Student: An aspartate flanked by lysines stands out on one helix of this target, a nucleotidyl transferase domain-containing protein from Candidatus Wolfebacteria.

The target sequence is: MQAIILAAGEGIRLKPLTDTIPKCLIKVGKKTILEHTLSELPQSIKEVIIVVGHLKGQIKKQIGNHFANRNIRYVEQTERLGTGHALFTTKNIIGDEKFVVLMGDNVYTKRDIESCLSQNLALLAKEVEAPERFGVLKIENGSLVDVIESPKLTAGSLVNCGLYVLDKRIFNYSPVAINQEEYGLPQTIVKMSARYPVKIVKATFWIPINTIQDVKSADKYLKKLYS

The starting minibinder, 91 residues long, is: QQSEDEEAAEDLLEAMIKILKRKGKEEAEEELYEQIYYFFYNMGDDPDEIEELAEELLALLKASGDPDFARIEKLIQKAAAELKAEKEEEQ

Predicted structure:
Amino acid sequence: MQAIILAAGEGIRLKPLTDTIPKCLIKVGKKTILEHTLSELPQSIKEVIIVVGHLKGQIKKQIGNHFANRNIRYVEQTERLGTGHALFTTKNIIGDEKFVVLMGDNVYTKRDIESCLSQNLALLAKEVEAPERFGVLKIENGSLVDVIESPKLTAGSLVNCGLYVLDKRIFNYSPVAINQEEYGLPQTIVKMSARYPVKIVKATFWIPINTIQDVKSADKYLKKLYS
Amino acid sequence: QQSEDEEAAEDLLEAMIKILKRKGKEEAEEELYEQIYYFFYNMGDDPDEIEELAEELLALLKASGDPDFARIEKLIQKAAAELKAEKEEEQ
């Protein structure tokens, strides 16, 4: 089974740090973000495809072609056209099995990945105190209906954690434009979900890392958790 | 590797000066401190490497002649000292 890690982003909100270090290689809790995620992958994941762009040479040097008993392959996203485009760069090297997609700037756990993999199609979600920073999910009967990027505040809202279990059917849908420059993977999954139910799985653990304060908070939390 | 570390330190210094000029006072210093700390944390593996990075950054700062030298110097020294102490406790 394959995992795809989307790690091509420039990390604009983390500049100047991300001018010299790829976002996924920022250390939190004594490991890089990417190494945390690679270490948490279930043993059923034998091959990992890392979609790279900004500072790709450092990612290849740090991780190599083998990591945690898995083969690592790299695919370059040559233009910053969003997560939908990033996944589609892998279309011709993904096999016939379902696969897991993860964001290279988030920390996940093996338990939550396994819970998603127990479904045919899945999206990891979490209730958060400040949902306006994330895609808010519309859910019916435990399945995905929509993702709302600029929501009105709604108590008890679940947000998208950026972890998905998909299969090759996703490639039958044109990537959805979310602005003049980018195509969104969550929005493209919503199109597929009208035909094929995508189950919502609640996360027990999720650390999104977008700002220097997120780096600080994640570093402190992970150092304490794994000390 | 030394020329890559020097280029990274120059880029960081230039960005630090821009942050201080764009933002005033304590908010800019807090952001700047965290940027310096995580630069050292990611680029230096042990206390000696962190000290070398800090010395290089201070030398570039001094050579720049920037009027905010004393403020930035203090932040560099504070971040290096804190991170070196943290890594020594881990040993």
């Amino acid at each position: 089974m394959q995992a795809i890690i989307l790690a091509a982003g420039e990390g604009i909100r983390l500049k100047p740090l991300t001018d010299t270090i790829p976002k996924c290689l920022i250390k939190v809790g004594k490991k890089t973000i990417l190494e945390h995620t690679l270490s948490e992958l279930p043993q059923s994941i034998k091959e990992v495809i890392i979609v790279v762009g900004h500072l790709k040479g450092q990612i290849k040097k740090q991780i190599g072609n083998h990591f945690a008993n898995r083969n690592i392959r790299y695919v370059e996203q040559t233009e910053r056209l969003g997560t939908g485009h990033a996944l589609f760069t892998t279309k011709n090297i993904i096999g016939d099995e379902k696969f897991v997609v993860l964001m290279g700037d988030n920390v996940y756990t093996k338990r939550d990945i396994e819970s998603c993999l127990s479904q045919n199609l899945a999206l990891l979600a979490k209730e958060v105190e400040a949902p306006e920073r994330f895609g808010v999910l519309k859910i019916e009967n435990g399945s995905l209906v929509d993702v709302i990027e600029s929501p009105k505040l709604t108590a008890g809202s679940l947000v998208n954690c950026g972890l998905y279990v998909l299969d090759k059917r996703i490639f039958n849908y044109s990537p959805v434009a979310i602005n003049q420059e980018e195509y969104g993977l969550p929005q493209t999954i919503v199109k597929m979900s009208a035909r094929y139910p995508v189950k919502i799985v609640k996360a027990t653990f999720w650390i999104p890392i977008n700002t220097i304060q997120d780096v600080k908070s994640a570093d402190k939390y992970l150092k304490k958790l794994y000390s | 590797q030394q020329s890559e570390d020097e280029e990274a330190a120059e880029d960081l210094l230039e960005a630090m000066i821009k942050i201080l000029k764009r933002k005033g006072k304590e908010e800019a210093e807090e952001e700047l401190y965290e940027q310096i700390y995580y630069f050292f944390y990611n680029m230096g593996d042990d206390p000696d490497e962190i000290e070398e990075l800090a010395e290089e950054l201070l030398a570039l700062l001094k050579a720049s002649g920037d009027p905010d030298f004393a403020r930035i110097e203090k932040l560099i020294q504070k971040a290096a000292a804190e991170l070196k102490a943290e890594k020594e406790e881990e040993q």

How do they meet?

Tutor: That aspartate is the target's Asp219, between Lys216 and Lys223. Binder helix 2 lies against them and nearby Ile212, reaching across to target Ile21 and Lys27, while helix 1 covers target Pro16 and Thr20. Every structure and outcome here is computed by a prediction model, with no binding measured.

Student: Call the best design so far the parent sequence. Would the E34L mutant bind more weakly or more strongly?

Tutor: More strongly, the model predicts, so it becomes the parent sequence. Glu34 in helix 2 lies against target Ile212 and Lys216, forming a salt bridge with the lysine. Leucine gives up the bridge but keeps both neighbours, and probably suits their hydrocarbon surfaces better.

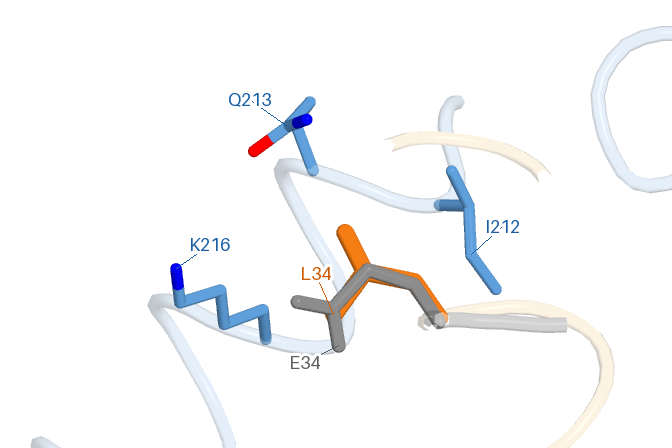
E34L beside target Ile212, Gln213 and Lys216, with the old side chain gray, the new one orange and target residues blue. In every panel, a dashed line is a polar contact in that particular model; the discussion ignores those that don't recur across predictions.

Student: I need something at least as good as the parent sequence. Does Q35I with Y38V, Y41M and E90V clear that bar?

Tutor: No, it is predicted to fall far short. The binder loses hydrogen bonds from Gln35 and Tyr41 to the target backbone and from Tyr38 to target Asp219, plus Glu90's salt bridge with target Lys30. Hydrophobic contacts remain but apparently cannot compensate, though no single substitution can be blamed.

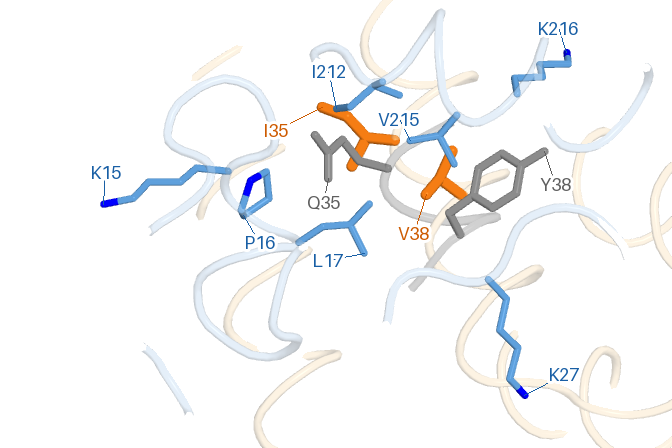
Y38V and Q35I near target Pro16, Leu17, Ile212 and Val215.

Student: Does S64A make a better or a worse binder?

Tutor: Neither; the prediction stays comparable, and the parent sequence stands. Neither serine nor alanine at this helix 3 position makes steady contact with the target.

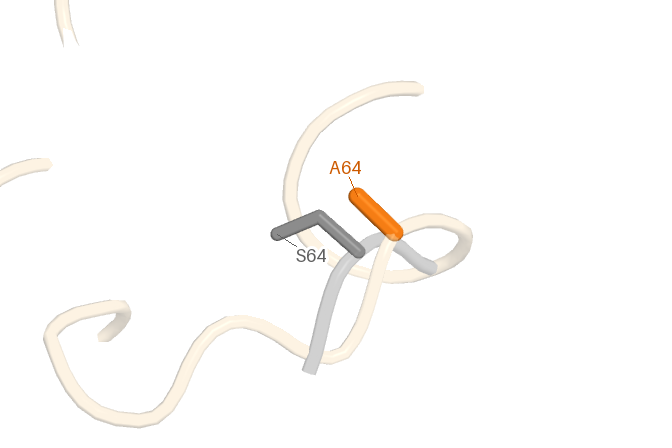
S64A, with no target residue close enough to draw.

Student: What is the expected affinity change for Y41R?

Tutor: None to speak of, so it is not adopted. Binder Tyr41 rests on target Lys27 and hydrogen-bonds to the Lys30 backbone. Arginine bonds to the backbone of target Lys27 and Gly29 and pairs with Asp219, but also approaches the positive Lys223. The gains and costs may cancel.

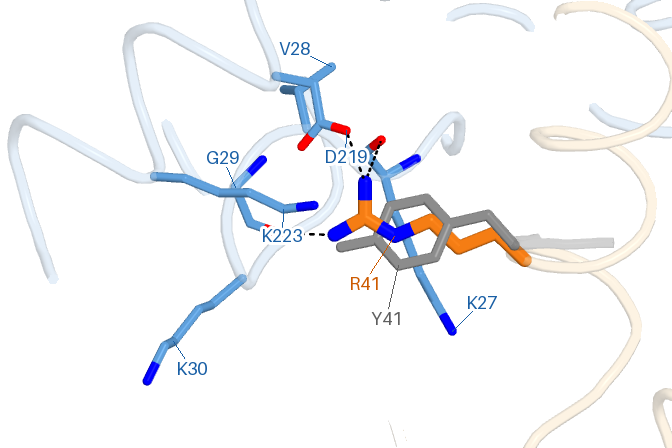
Y41R among target Lys27, Gly29, Lys30, Asp219 and Lys223.

Student: Suppose A8E, L34F, Y41W and M43A were present. Would this be a poorer binder?

Tutor: Yes, far poorer in the prediction, with no reliable placement on the target. In the parent sequence, Ala8 touches target Thr20, Met43 touches target Ile21, and Leu34 and Tyr41 sit in the interface too. Larger rings might crowd it while alanine leaves a gap, but that is conjecture.

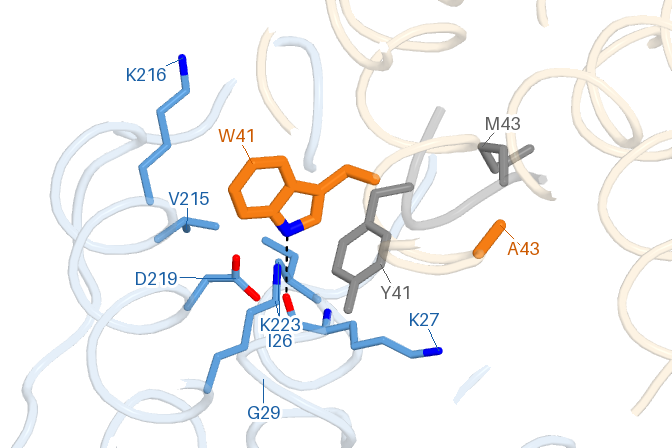
Y41W and M43A with target Ile26, Lys27, Asp219 and Lys223.

Student: Does combining Q35W, Y38W, E86D and E90D give better affinity than the parent sequence?

Tutor: No, much poorer predicted affinity, and the model cannot settle on a bound arrangement. Tryptophans may be too bulky to reproduce the hydrogen bonds of binder Gln35 and Tyr38. On helix 4, the shorter aspartates may not reach target Lys223 and Lys30 as the glutamates do.

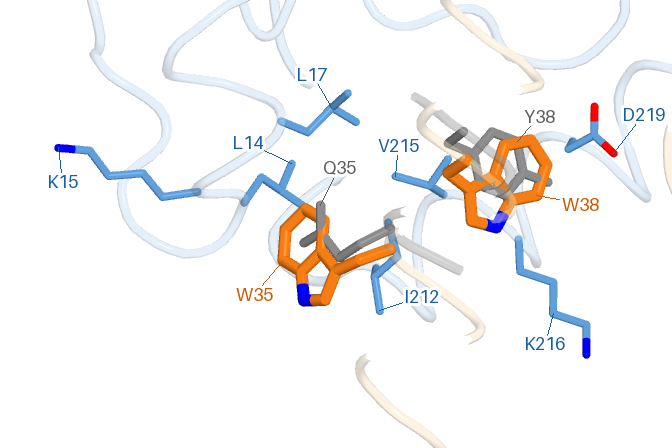
Y38W and Q35W near target Lys15, Leu17, Val215 and Asp219.

Student: Would L34F, Q35K, Y38R and N42K together bind more weakly or more strongly?

Tutor: Far more weakly, by prediction, and the docking is too uncertain to read. All four replace contact residues in helix 2, including Asn42, which bonds to the backbone of target Lys27. Three new positive charges facing a lysine-rich site are a plausible cause.

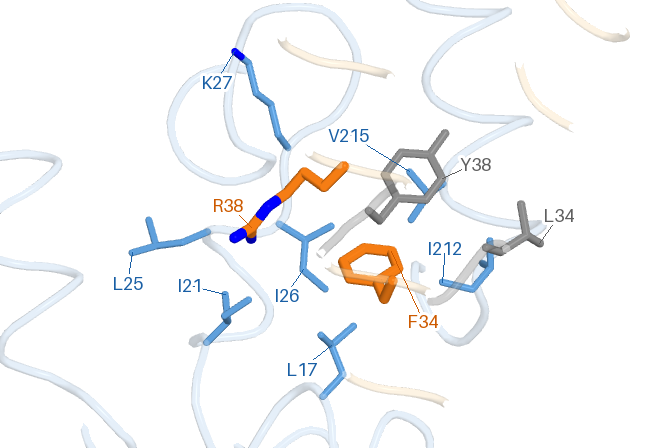
Y38R and L34F near target Leu17, Ile212 and Val215.

Student: Does the mutant with L34I, F39L, D45S and E86D at least match the parent sequence?

Tutor: No, it is predicted to fall short. Binder Ile34 retains leucine's partners and Leu39 settles against target Leu17. However, Ser45 loses a faint contact with target Lys27, and Asp86 loses the Lys223 salt bridge. Binder Tyr38 and Met43 also slip off target Ile212 and Ile21, respectively, so the cost may be shared.

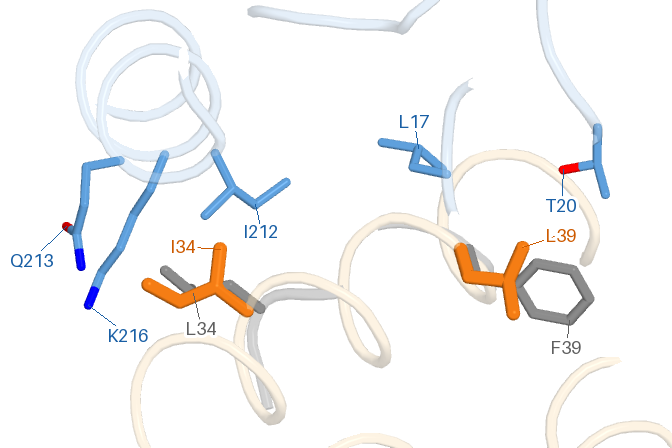
L34I and F39L with target Leu17, Thr20, Ile212 and Lys216.

Student: Do A15G, N42Y, M43Y and A70E make a better or a worse binder?

Tutor: A better one, the model predicts, and all four enter the parent sequence. Tyr42 trades asparagine's backbone bond for packing on target Ile21 and Leu25 and a hydrogen bond to Gln58. Tyr43 keeps methionine's contact with target Ile21 and adds hydrogen bonds to Thr20. Binder Gly15 only grazes target Pro16, which alanine packed against, and position 70 stays out of contact. The tyrosines, each offering a broad ring and a polar tip, are the likeliest explanation, though neither is tested alone.

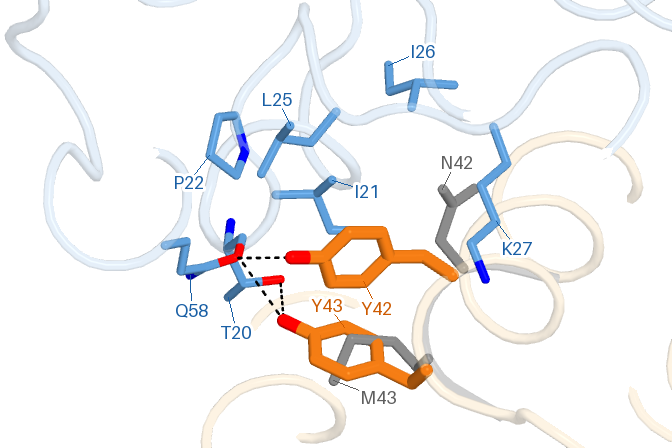
N42Y and M43Y beside target Thr20, Ile21, Leu25 and Gln58.

Student: What affinity change is expected from A8K?

Tutor: Essentially none, so Ala8 stays. Lysine keeps the contact with target Thr20 and adds a hydrogen bond to Gln58. Meanwhile binder Tyr42 loses its bond to that glutamine and Tyr43 gains one, which looks more like reshuffling than a net gain.

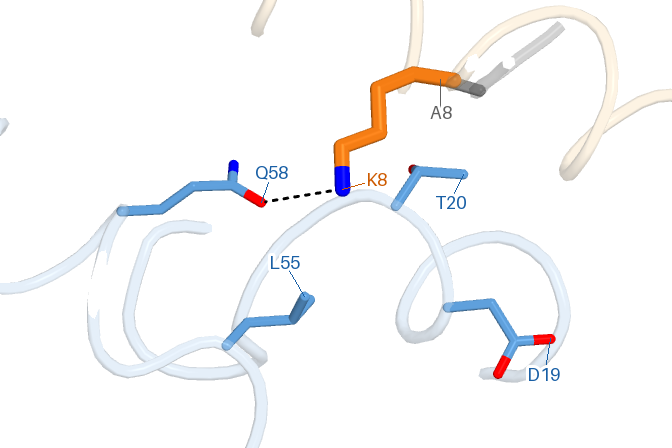
A8K near target Asp19, Thr20, Leu55 and Gln58.

Student: Suppose the binder carried Y38F, Y41I, E86A and E90W. Would it be poorer?

Tutor: Yes, the prediction is far poorer and yields no trustworthy complex. Phenylalanine lacks the hydroxyl that Tyr38 offers target Asp219, isoleucine cannot supply Tyr41's side-chain hydrogen bond, and Ala86 cannot pair with target Lys223. Trp90 adds bulk where glutamate touches target Lys30. Their separate costs are unknown.

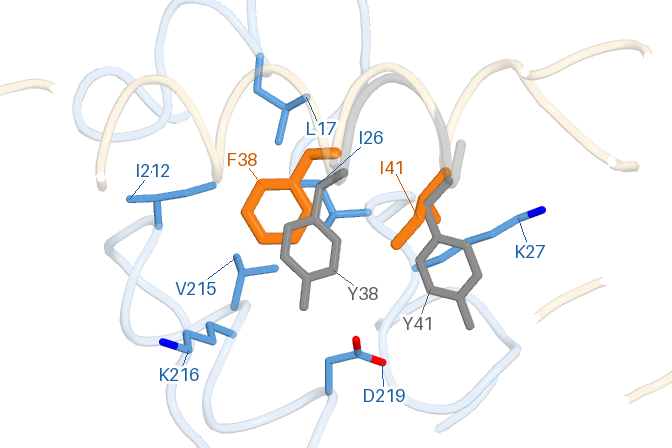
Y38F and Y41I, overlaid on the parent sequence's pose, near target Leu17, Lys27, Val215 and Asp219.

Student: Does L83R give better affinity than the parent sequence?

Tutor: No, poorer predicted affinity. Leu83 in helix 4 has no steady target contact, whereas arginine brings a positive charge near target Lys223. Repulsion is a reasonable inference, since this position gains no offsetting partner.

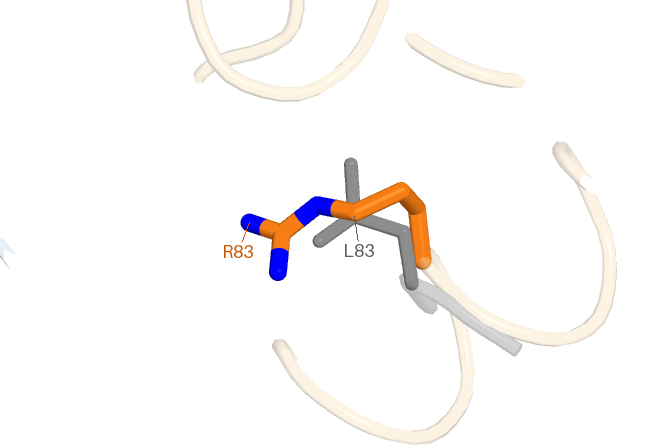
L83R, with no target residue near enough to be drawn.

Student: Would A8D, L12V, I19V and Y42F bind more weakly or more strongly?

Tutor: Much more weakly, the model suggests, with no dependable binding position. Binder Leu12 rests on target Pro16 and Ile19 brushes it, so valines may leave it poorly covered. Asp8 puts a charge where alanine meets target Thr20, and Phe42 cannot bond to target Gln58. The A8K mutant tolerates losing that bond, so it is unlikely to explain everything.

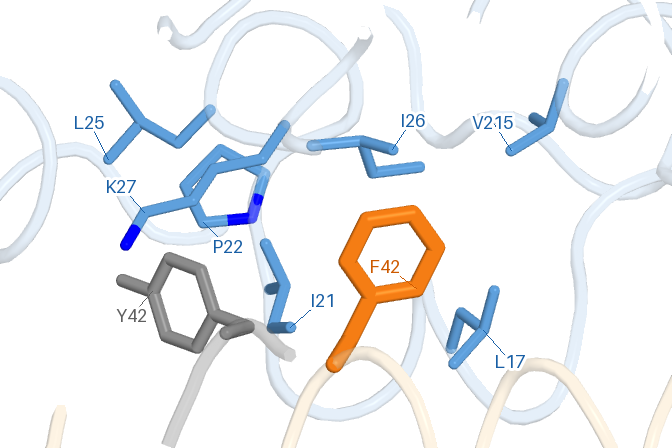
Y42F near target Leu17, Ile21, Leu25 and Lys27.

Student: Does D11K with Y41R, D46T and E49K clear the bar set by the parent sequence?

Tutor: Yes, and it is predicted to surpass it, so all four are carried forward. Binder Arg41 replaces tyrosine's bond to the target Lys30 backbone with one to Gly29 and pairs with Asp219, though it remains near Lys223. Lys11 touches target Thr20 as aspartate did, positions 46 and 49 make no steady contact, and binder Glu31 now meets target Ile212. Y41R alone was neutral in an earlier parent sequence, so these contacts do not settle what brings the gain.

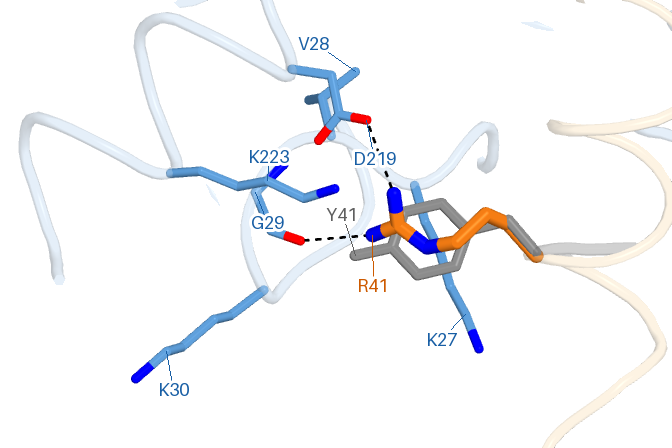
Y41R beside target Lys27, Gly29, Asp219 and Lys223.

Student: Do G15M, I19N, E30S and E31V make a better or a worse binder?

Tutor: A far worse one by prediction, with no convincing docked structure. Binder Glu30 hydrogen-bonds to target Gln213 and pairs with Lys216, a charge pairing serine cannot make. Met15 adds bulk and Asn19 polarity near target Pro16, while Val31 alters a contact with target Ile212. Any of these could contribute.

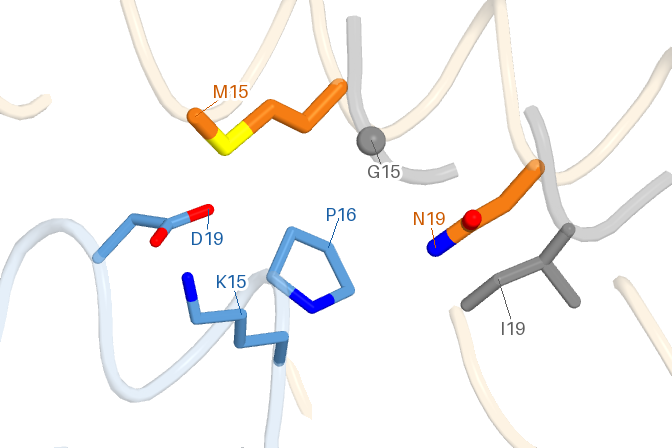
G15M and I19N near target Lys15, Pro16 and Asp19.

Student: What is the expected affinity change for E6R, E14S, Q35F and Y43F?

Tutor: Little or none, and the parent sequence is retained. Gln35 hydrogen-bonds to the backbone of target Leu14, Lys15 and Leu17; phenylalanine instead lies against those residues, Pro16 and Ile212. Phe43 keeps target Ile21 but loses the bonds to Thr20. Binder positions 6 and 14 stay clear of the target. Broader packing may be making up for lost hydrogen bonds.

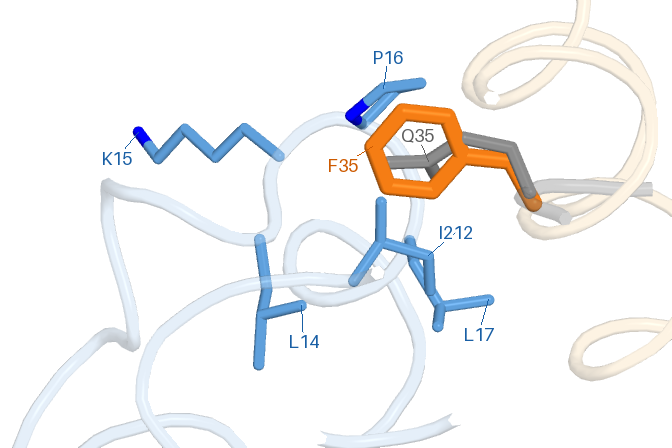
Q35F with target Leu14, Lys15, Pro16, Leu17 and Ile212.

Student: Suppose E55K were present. Would the binder be poorer?

Tutor: No, it is predicted to be about as good, and Glu55 stays. This helix 3 position has no steady target contact with either charge, which probably explains the indifference.

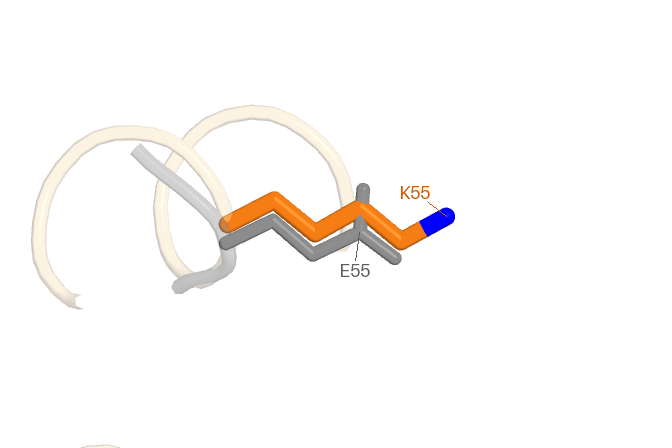
E55K, with no target residue within drawing distance.

Student: Does E31M give better affinity than the parent sequence?

Tutor: No, about equal predicted affinity, so it is not kept. Binder Glu31 rests against target Ile212, while methionine only skims it. The more hydrophobic side chain apparently finds no extra surface to bury.

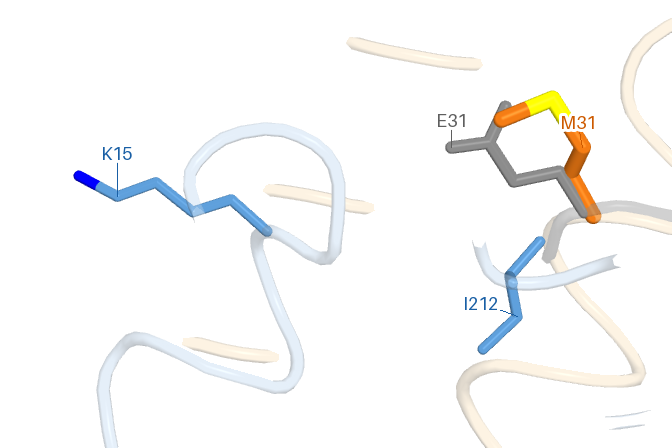
E31M near target Lys15 and Ile212.

Student: Which design is best overall?

Tutor: The one carrying D11K, A15G, E34L, Y41R, N42Y, M43Y, D46T, E49K and A70E. It is predicted to be far better than the start, with a confidently modelled interface.

Its sequence is: QQSEDEEAAEKLLEGMIKILKRKGKEEAEEELYLQIYYFFRYYGDTPDKIEELAEELLALLKASGDPDFERIEKLIQKAAAELKAEKEEEQ

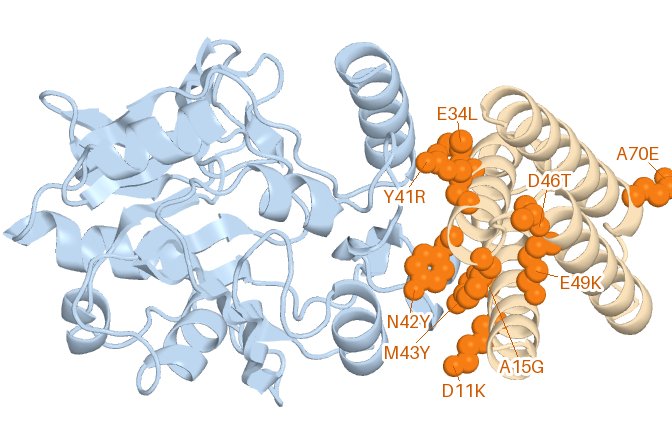
The whole final complex, with the target pale blue, the binder pale orange and side chains that differ from the start as orange spheres.

Student: What does this target want from a binder?

Tutor: The predictions favor an interface carried by helix 2, mixing hydrophobic packing with hydrogen bonds. They prefer leucine to glutamate at binder position 34, against target Ile212 and Lys216. They favor keeping Tyr38, which spans target Leu17 and Val215 and bonds to Asp219: every mutant replacing it fares far worse, though always with other substitutions. Position 35 takes glutamine for the target backbone, or apparently phenylalanine for packing, and position 41 takes tyrosine or arginine. Aromatic rings at 42 and 43 suit the surface around target Ile21.

Around that core, the best design keeps Leu12 on target Pro16, and Glu30 and Glu86 paired with target Lys216 and Lys223. The predictions discourage positive charge near target Lys223 without an acidic partner, and stripping several polar contacts or resizing several interface side chains at once. The single substitutions on helix 3, away from the target, offer no predicted gain.